# Substitutions in a minibinder against a Mesorhizobium response regulator

The target was the Mesorhizobium response regulator with CheY-like receiver, AAA-type ATPase, and DNA-binding domains.

Target sequence: MSDRPRVLVVEDEWLIAEDVASDLRAAGYPVVGPVSSVAAALRLVEADKVDMALLDVQLNAETSLPIAEILLTRGTPFAFVTGYGRGDLPARFRNCKFVAKPASEAAILTAVADLASLRAKKP

Starting binder sequence: SEDERRIAAMKQEMLDLFKEWKRTGDERVLEALIQAIEDLGKDPNQRADGERAERFVESLAAQ

The predicted pose of the binder on its target:
């Protein structure tokens, strides 16, 4: 029985999404999604199925920033997985956790472990 | 169905190639990945997935 946190993956490129999801699953994390849109991600967050998230910044014709806003409000830890520079984002997101694409398995698992540590500190 | 199994096998091959390319940087592997993406895009039900993957991989090749 796994007590590992459930990790939402939001990524519009299915190849990257499956790459990340397979790394997480192999390490024993339940994966929520992957999903490719803000609307799909928010439905899962609102259903209380998500303990942490990995978000691409750019999703097709929209950004994931509305998801990040909701996660900040809820206190749900997340990291961006992106090829974009931090300076291209609003200042409120520049201190967030970032993982550069293409993300190695080690980088993904380190990021998720760091997020799990933040989750444990919250009262 | 047989068609669903074929598409799943193609996508698994693409994933394996992508992971191998990340490990090795081998241009032959990247070329094989690009070809697999193009082949996937020939199926009209997979065209959106193929187009997104092609865009991503082309950006990697340009770097």
């Amino acid at each position: 029985m796994s007590d590992r946190p459930r990790v939402l993956v939001v990524e519009d490129e299915w190849l990257i999404a499956e790459d990340v999801a397979s790394d997480l699953r192999a390490a024993g994390y339940p994966v929520v999604g992957p999903v490719s849109s803000v609307a799909a991600a928010l439905r899962l967050v609102e259903a209380d199925k998500v303990d942490m998230a990995l978000l691409d910044v750019q999703l097709n014709a929209e950004t994931s920033l509305p998801i990040a806003e909701i996660l900040l409000t809820r206190g749900t830890p997340f990291a961006f997985v992106t090829g974009y520079g931090r300076g291209d984002l609003p200042a409120r997101f520049r201190n967030c956790k970032f993982v550069a694409k293409p993300a190695s398995e080690a980088a993904i698992l380190t990021a998720v472990a760091d997020l799990a540590s933040l989750r444990a500190k919250k009262p | 169905s047989e068609d669903e199994r074929r598409i799943a096998a193609m996508k698994q091959e693409m994933l394996d190639l992508f992971k191998e390319w990340k490990r090795t940087g081998d241009e032959r592997v990247l070329e094989a990945l690009i070809q697999a993406i193009e082949d996937l895009g020939k199926d009209p039900n997979q065209r959106a997935d193929g187009e997104r993957a092609e865009r991503f991989v082309e950006s990697l090749a340009a770097q």

Every structure and effect reported here came from computational prediction rather than measurement.

## Design 1: M14I and A53K

For M14I in binder helix 1 together with A53K in helix 3, the model expected binding to rise. M14 had rested against target W14, whereas the branched isoleucine reached target L15 as well. A53 had hydrogen-bonded through its backbone to target E13; the lysine lay along target E13, W14 and L15 and formed a salt bridge with E13.

Elsewhere, binder L15 and F18 gained contacts, while D49, R52 and F56 lost some. Either the added nonpolar packing or the charge pair could explain the gain. This design became the parent sequence.

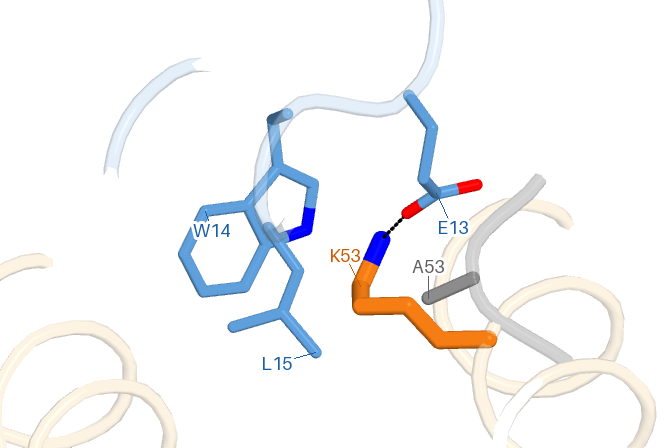
A53K beside target E13, W14 and L15, with the old side chain in gray, the new one in orange and target residues in blue. Throughout, dashed lines are the polar contacts of just the one model drawn; some don't hold up in repeat predictions, and the text doesn't count them.

## Design 2: K19R and L60F

When K19R and L60F were introduced into the parent sequence, predicted binding declined. In helix 1, arginine kept the lysine's salt bridges with target D19 and D23, but merely touched target S22 where lysine had made a hydrogen bond. In helix 3, F60 reached target P102, whereas L60 had lacked a steady partner.

Binder F18 also lost target I16, and binder K22 lost its hydrogen bond to the backbone of target A103. These losses may have outweighed the new contact, and neither substitution was kept.

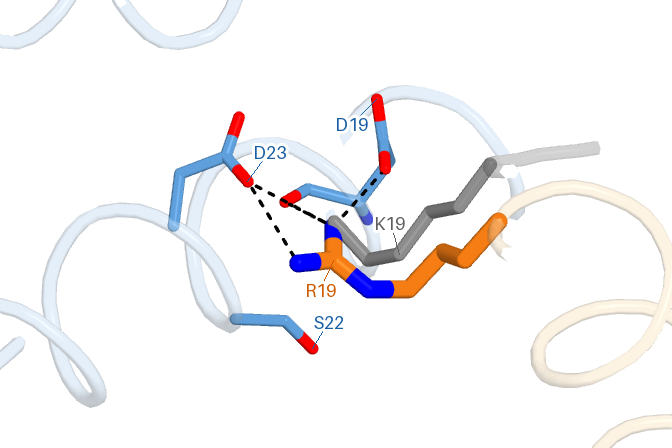
K19R with target D19, S22 and D23.

## Design 3: F18Y and D49L

F18Y and D49L in the binder were expected to leave affinity essentially intact. The tyrosine in helix 1 preserved the phenylalanine's contacts with target L15 and D19, though not I16. In helix 3, leucine removed a negative charge near target E13 and replaced a hydrogen bond to target W14 with packing. Binder R52 gained a salt bridge with target D12. Gains and losses may have cancelled, and the parent sequence was unchanged.

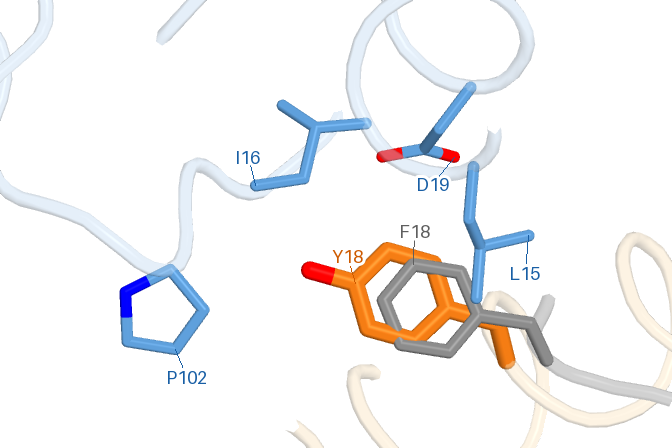
F18Y with target L15, I16, D19 and P102.

## Design 4: F56L

Relative to the parent sequence, F56L was predicted to be neutral for binding. The phenylalanine in helix 3 had leaned on target I16, and leucine maintained that contact while also touching target E13. An aromatic ring therefore seemed unnecessary here, but the substitution was not carried forward.

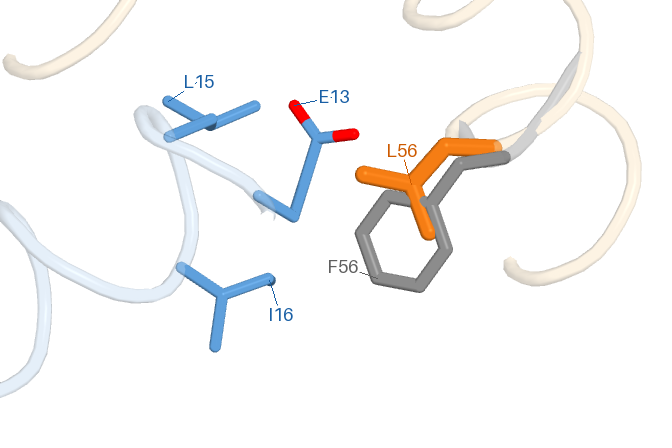
F56L with target E13, L15 and I16.

## Design 5: F18D

For F18D, the model expected binding to fall sharply. F18 had covered target L15, I16 and D19, and with aspartate in its place the binder could not be positioned reliably. The likely explanation was that a short, charged side chain both removed nonpolar packing and brought a negative charge toward target D19. The parent sequence kept F18.

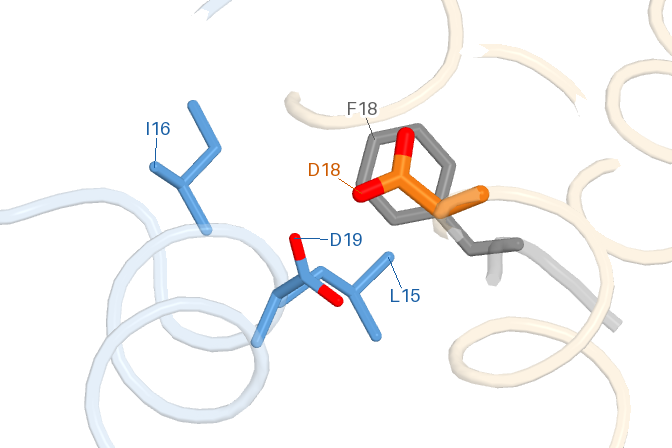
F18D with target L15, I16 and D19.

## Design 6: L15K

When L15K was introduced into helix 1 of the parent sequence, modelled binding declined. The binder's leucine had fitted against target L15, E18 and D19. Lysine instead lay against target W14 and E18, forming a salt bridge with the latter.

Nearby, binder F18 lost target I16, and binder K19 lost its hydrogen bonds to target S22 and the D19 backbone. The new charge pair apparently did not repay the disturbance around it, and the leucine was retained.

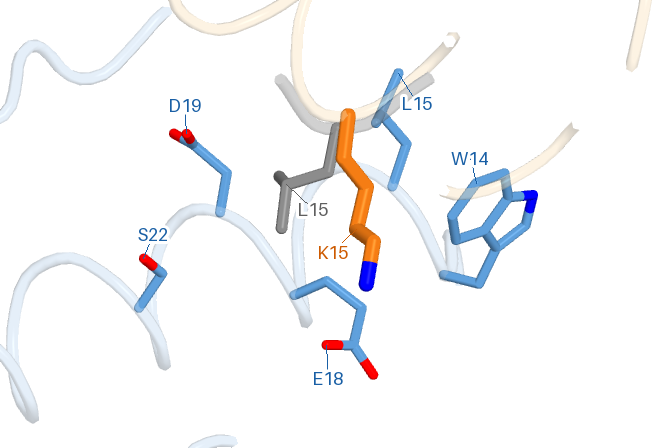
Binder L15K with target W14, L15, E18, D19 and S22.

## Design 7: F18K and F56M

F18K and F56M in the binder were expected to lower affinity greatly. The substitutions removed the rings that had met target L15, I16 and D19, and no dependable bound arrangement emerged. Their effects could not be separated, although designs 4 and 5 made position 18 the stronger suspect. Even a charge complementary to target D19 seemed a poor replacement for an aromatic surface. Neither substitution was kept.

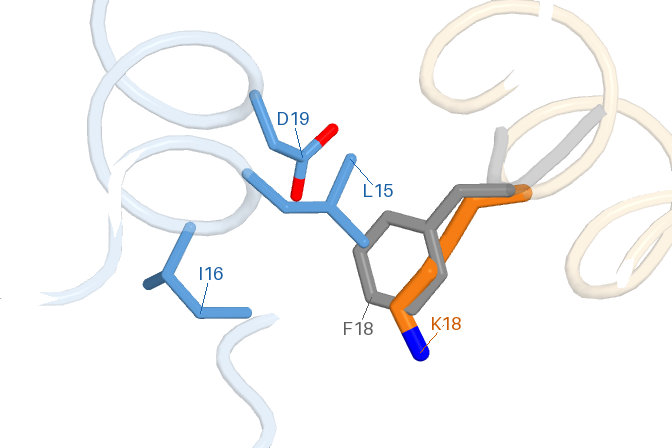
F18K, with the variant superimposed on the parent's pose, beside target L15, I16 and D19.

## Design 8: K22R and K53F

Relative to the parent sequence, K22R with K53F was predicted to be detrimental to binding. In helix 1, arginine preserved the salt bridge with target D19 but lost the lysine's hydrogen bond to the backbone of target A103. F53 touched only target W14, giving up the contacts that K53 had made with target E13 and L15.

Binder L15, F18 and K19 also lost contacts, suggesting that one or both bulkier residues had shifted the seating of helix 1. The parent sequence stood.

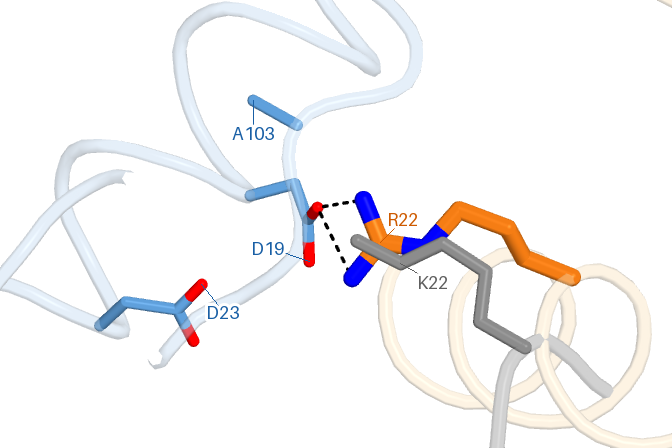
K22R with target D19, D23 and A103.

## Design 9: F18Y and K53A

For F18Y combined with K53A, the model expected binding to rise. Tyrosine again met target L15 and D19 without reaching I16. The return to alanine at position 53 gave up the salt bridge with target E13 and left only a contact with target W14. That tryptophan, however, gained packing from binder L40 in helix 2 and from binder D49, whose backbone also hydrogen-bonded to it.

A small residue at position 53 may have let the helices close around the indole ring, although neither substitution was tested alone. Both were carried into the new parent sequence.

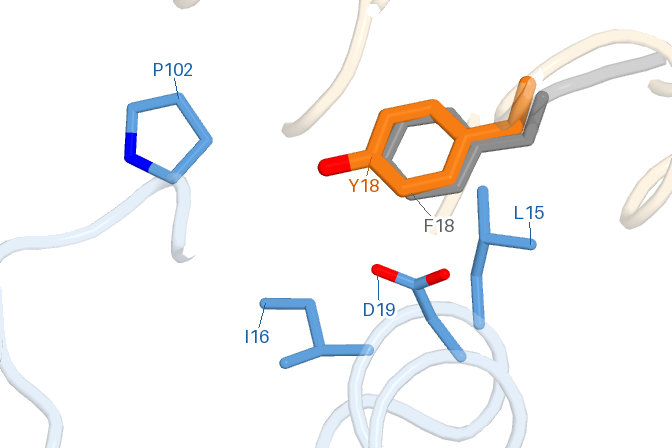
F18Y beside target L15, I16, D19 and P102.

## Design 10: I14V and L15F

When I14V and L15F were introduced into the parent sequence, predicted binding declined steeply. Valine touched target W14 and L15, as isoleucine had. Phenylalanine kept the leucine's partners, target L15, E18 and D19, and extended to S22.

Binder K19, one helical turn away, lost its salt bridges with target D19 and D23 and its hydrogen bond to the D19 backbone. The larger ring may have crowded the lysine away from these acids, though a cost from valine could not be excluded. The pair was discarded.

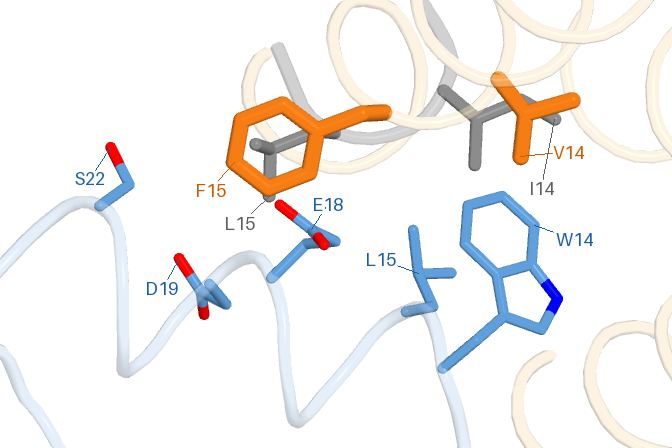
Binder L15F and I14V with target W14, L15, E18, D19 and S22.

## Design 11: K19Q and L60K

K19Q and L60K in the binder were expected to lower affinity substantially. K19 had linked target D19, S22 and D23, whereas neutral glutamine only hydrogen-bonded to D19. L60, which in this parent rested on target P102, gave way to a lysine that scarcely reached it. Binder K22 also lost its bond to the backbone of target A103. Lost charge pairing and poorer nonpolar packing could both have contributed, and neither substitution was kept.

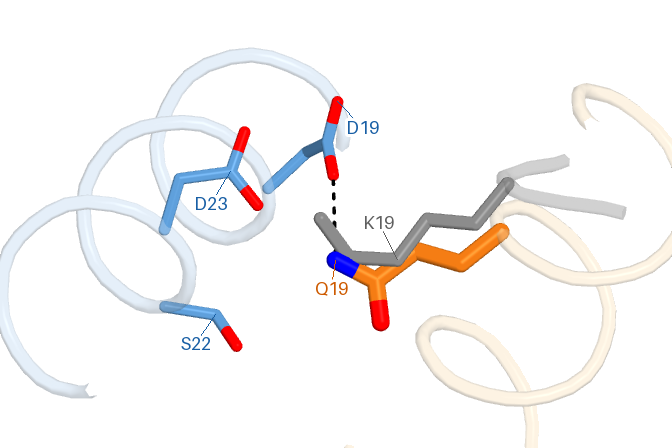
K19Q with target D19, S22 and D23.

## Design 12: Y18I and K19A

Relative to the parent sequence, Y18I with K19A was predicted to be highly detrimental to binding. The pair removed both the ring lying on target L15 and D19 and the charge paired with target D19 and D23. The model could not place the resulting binder with confidence, plausibly because helix 1 had lost neighboring anchors at once. The parent sequence was retained.

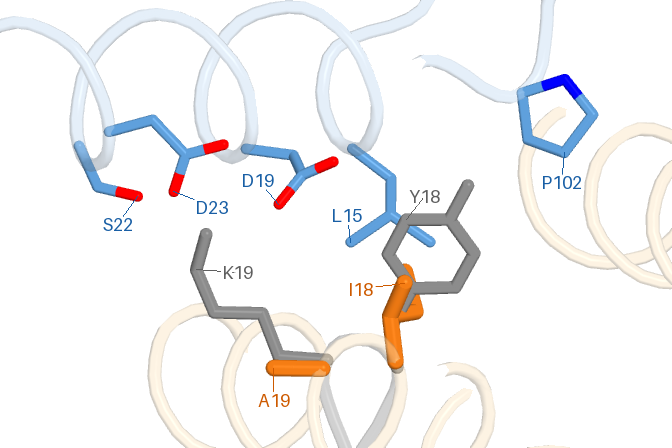
Y18I and K19A, with the variant superimposed on the parent's pose, beside target L15, D19, S22, D23 and P102.

## Design 13: K19N

For K19N, the model expected binding to fall sharply. Asparagine made no persistent contact with the target, so the lysine's salt bridges and hydrogen bonds to target D19, S22 and D23 disappeared. This single substitution isolated the importance of position 19, where a short, neutral amide presumably lacked both the reach and the charge for the acidic patch. K19 stayed in the parent sequence.

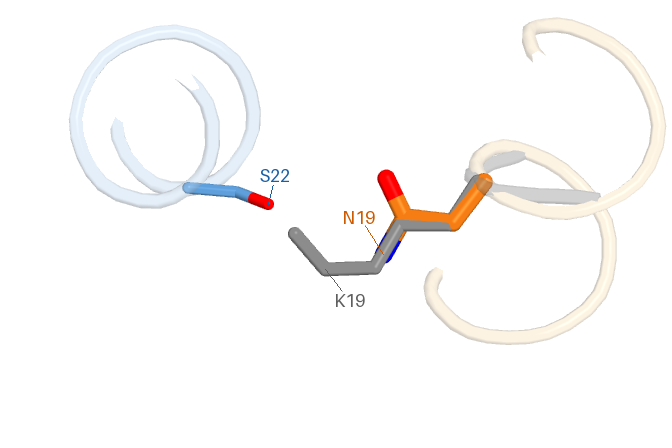
K19N, with the parent binder superimposed on the new pose, beside target S22.

## Design 14: F56L

When F56L was introduced into the current parent sequence, predicted binding improved. Phenylalanine had contacted only target I16, while leucine engaged target L15 as well, perhaps because its branched shape fitted this nonpolar patch more closely.

The same substitution had been neutral in design 4, where the binder carried F18 and K53 instead of Y18 and A53. Since K53 had itself touched target L15, its removal may have made room for the leucine. This design became the parent sequence.

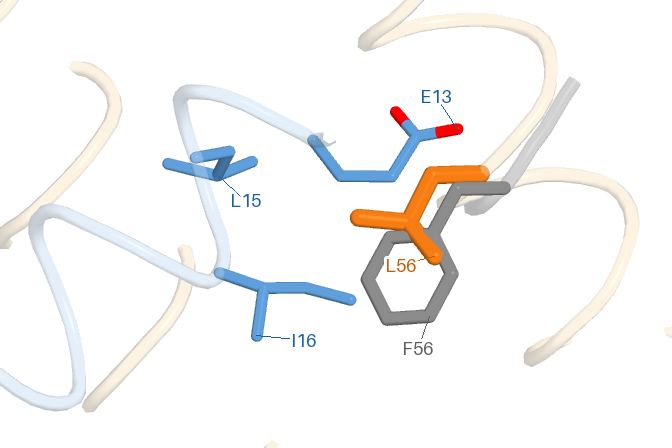
F56L beside target E13, L15 and I16.

## Design 15: D49S

D49S in the binder was expected to leave affinity about the same. Like aspartate, serine sat against target W14 and hydrogen-bonded to it through the binder's backbone. Such a bond does not require a particular side chain, which probably explained the tolerance. The parent sequence kept D49.

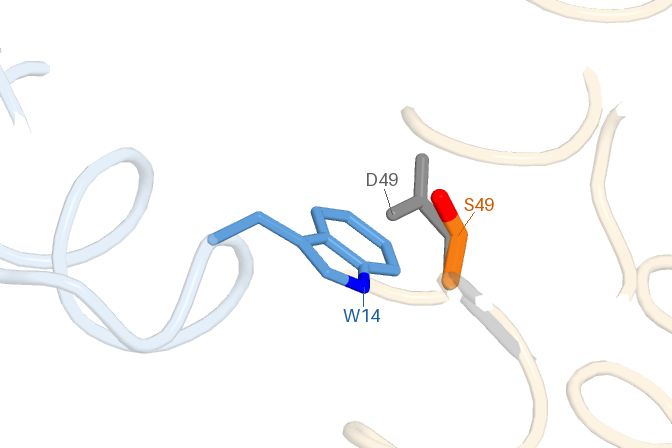
D49S with target W14.

## Design 16: I14Y and L15T

Relative to the parent sequence, I14Y with L15T was predicted to be severely detrimental to binding. Binder I14 had contacted target W14 and L15, and binder L15 had contacted target L15, E18 and D19. The variant yielded no trustworthy complex for comparison. Tyrosine may have been too bulky, or threonine too short and polar, and neither was kept.

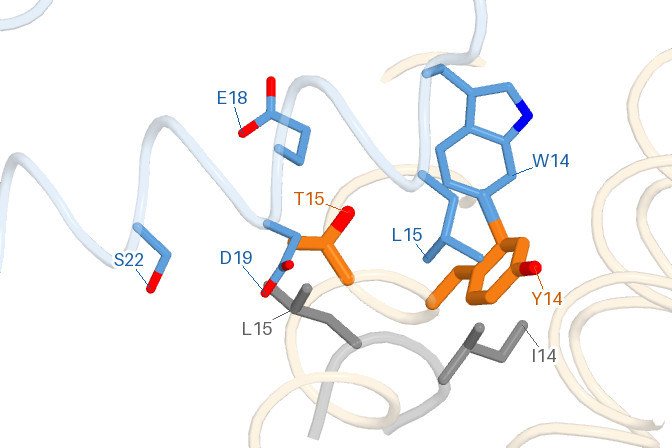
Binder L15T and I14Y with target W14, L15, E18, D19 and S22.

## The final design

Design 14 was the best overall, differing from the starting binder by M14I, F18Y and F56L. Its predicted binding was far better than that of the start, and its interface was modelled with confidence.

Final binder sequence: SEDERRIAAMKQEILDLYKEWKRTGDERVLEALIQAIEDLGKDPNQRADGERAERLVESLAAQ

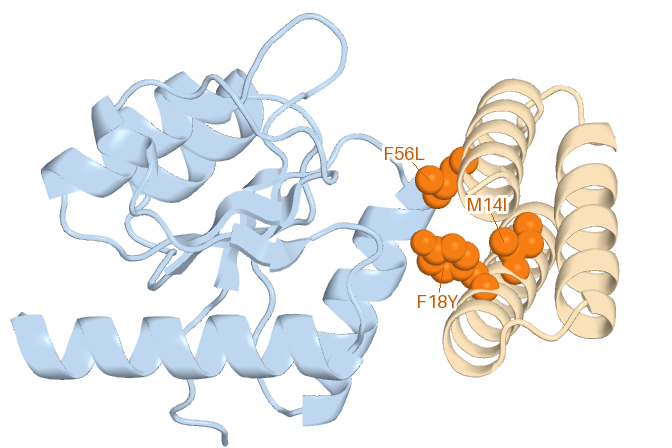
The final complex, with the target in pale blue, the binder in pale orange and side chains that differ from the start as orange spheres.

## What the target wants from a binder

The predictions favored closely fitted nonpolar side chains around target W14, L15 and I16: isoleucine at binder position 14, leucine at 15 and 56, an aromatic ring at 18 and, alongside Y18, alanine at 53. Binder K11, L40 and D49 completed the surroundings of target W14, with serine also tolerated at 49, while binder L60 met target P102.

At the acidic edges of this patch, the predictions favored long, positively charged side chains. Binder K19 joined target D19, S22 and D23, binder K22 joined target D19 and the A103 backbone, and binder R52 paired with target D12 and E13.

The clearest changes to avoid were a charged residue at binder position 18, a neutral one at 19 and lysine at 15. Designs with aromatic residues at 14, 15 or 53, or arginine at 19 or 22, also fared worse, although each carried a second substitution. An added salt bridge or a larger side chain did not reliably raise predicted affinity, particularly when neighboring contacts were lost.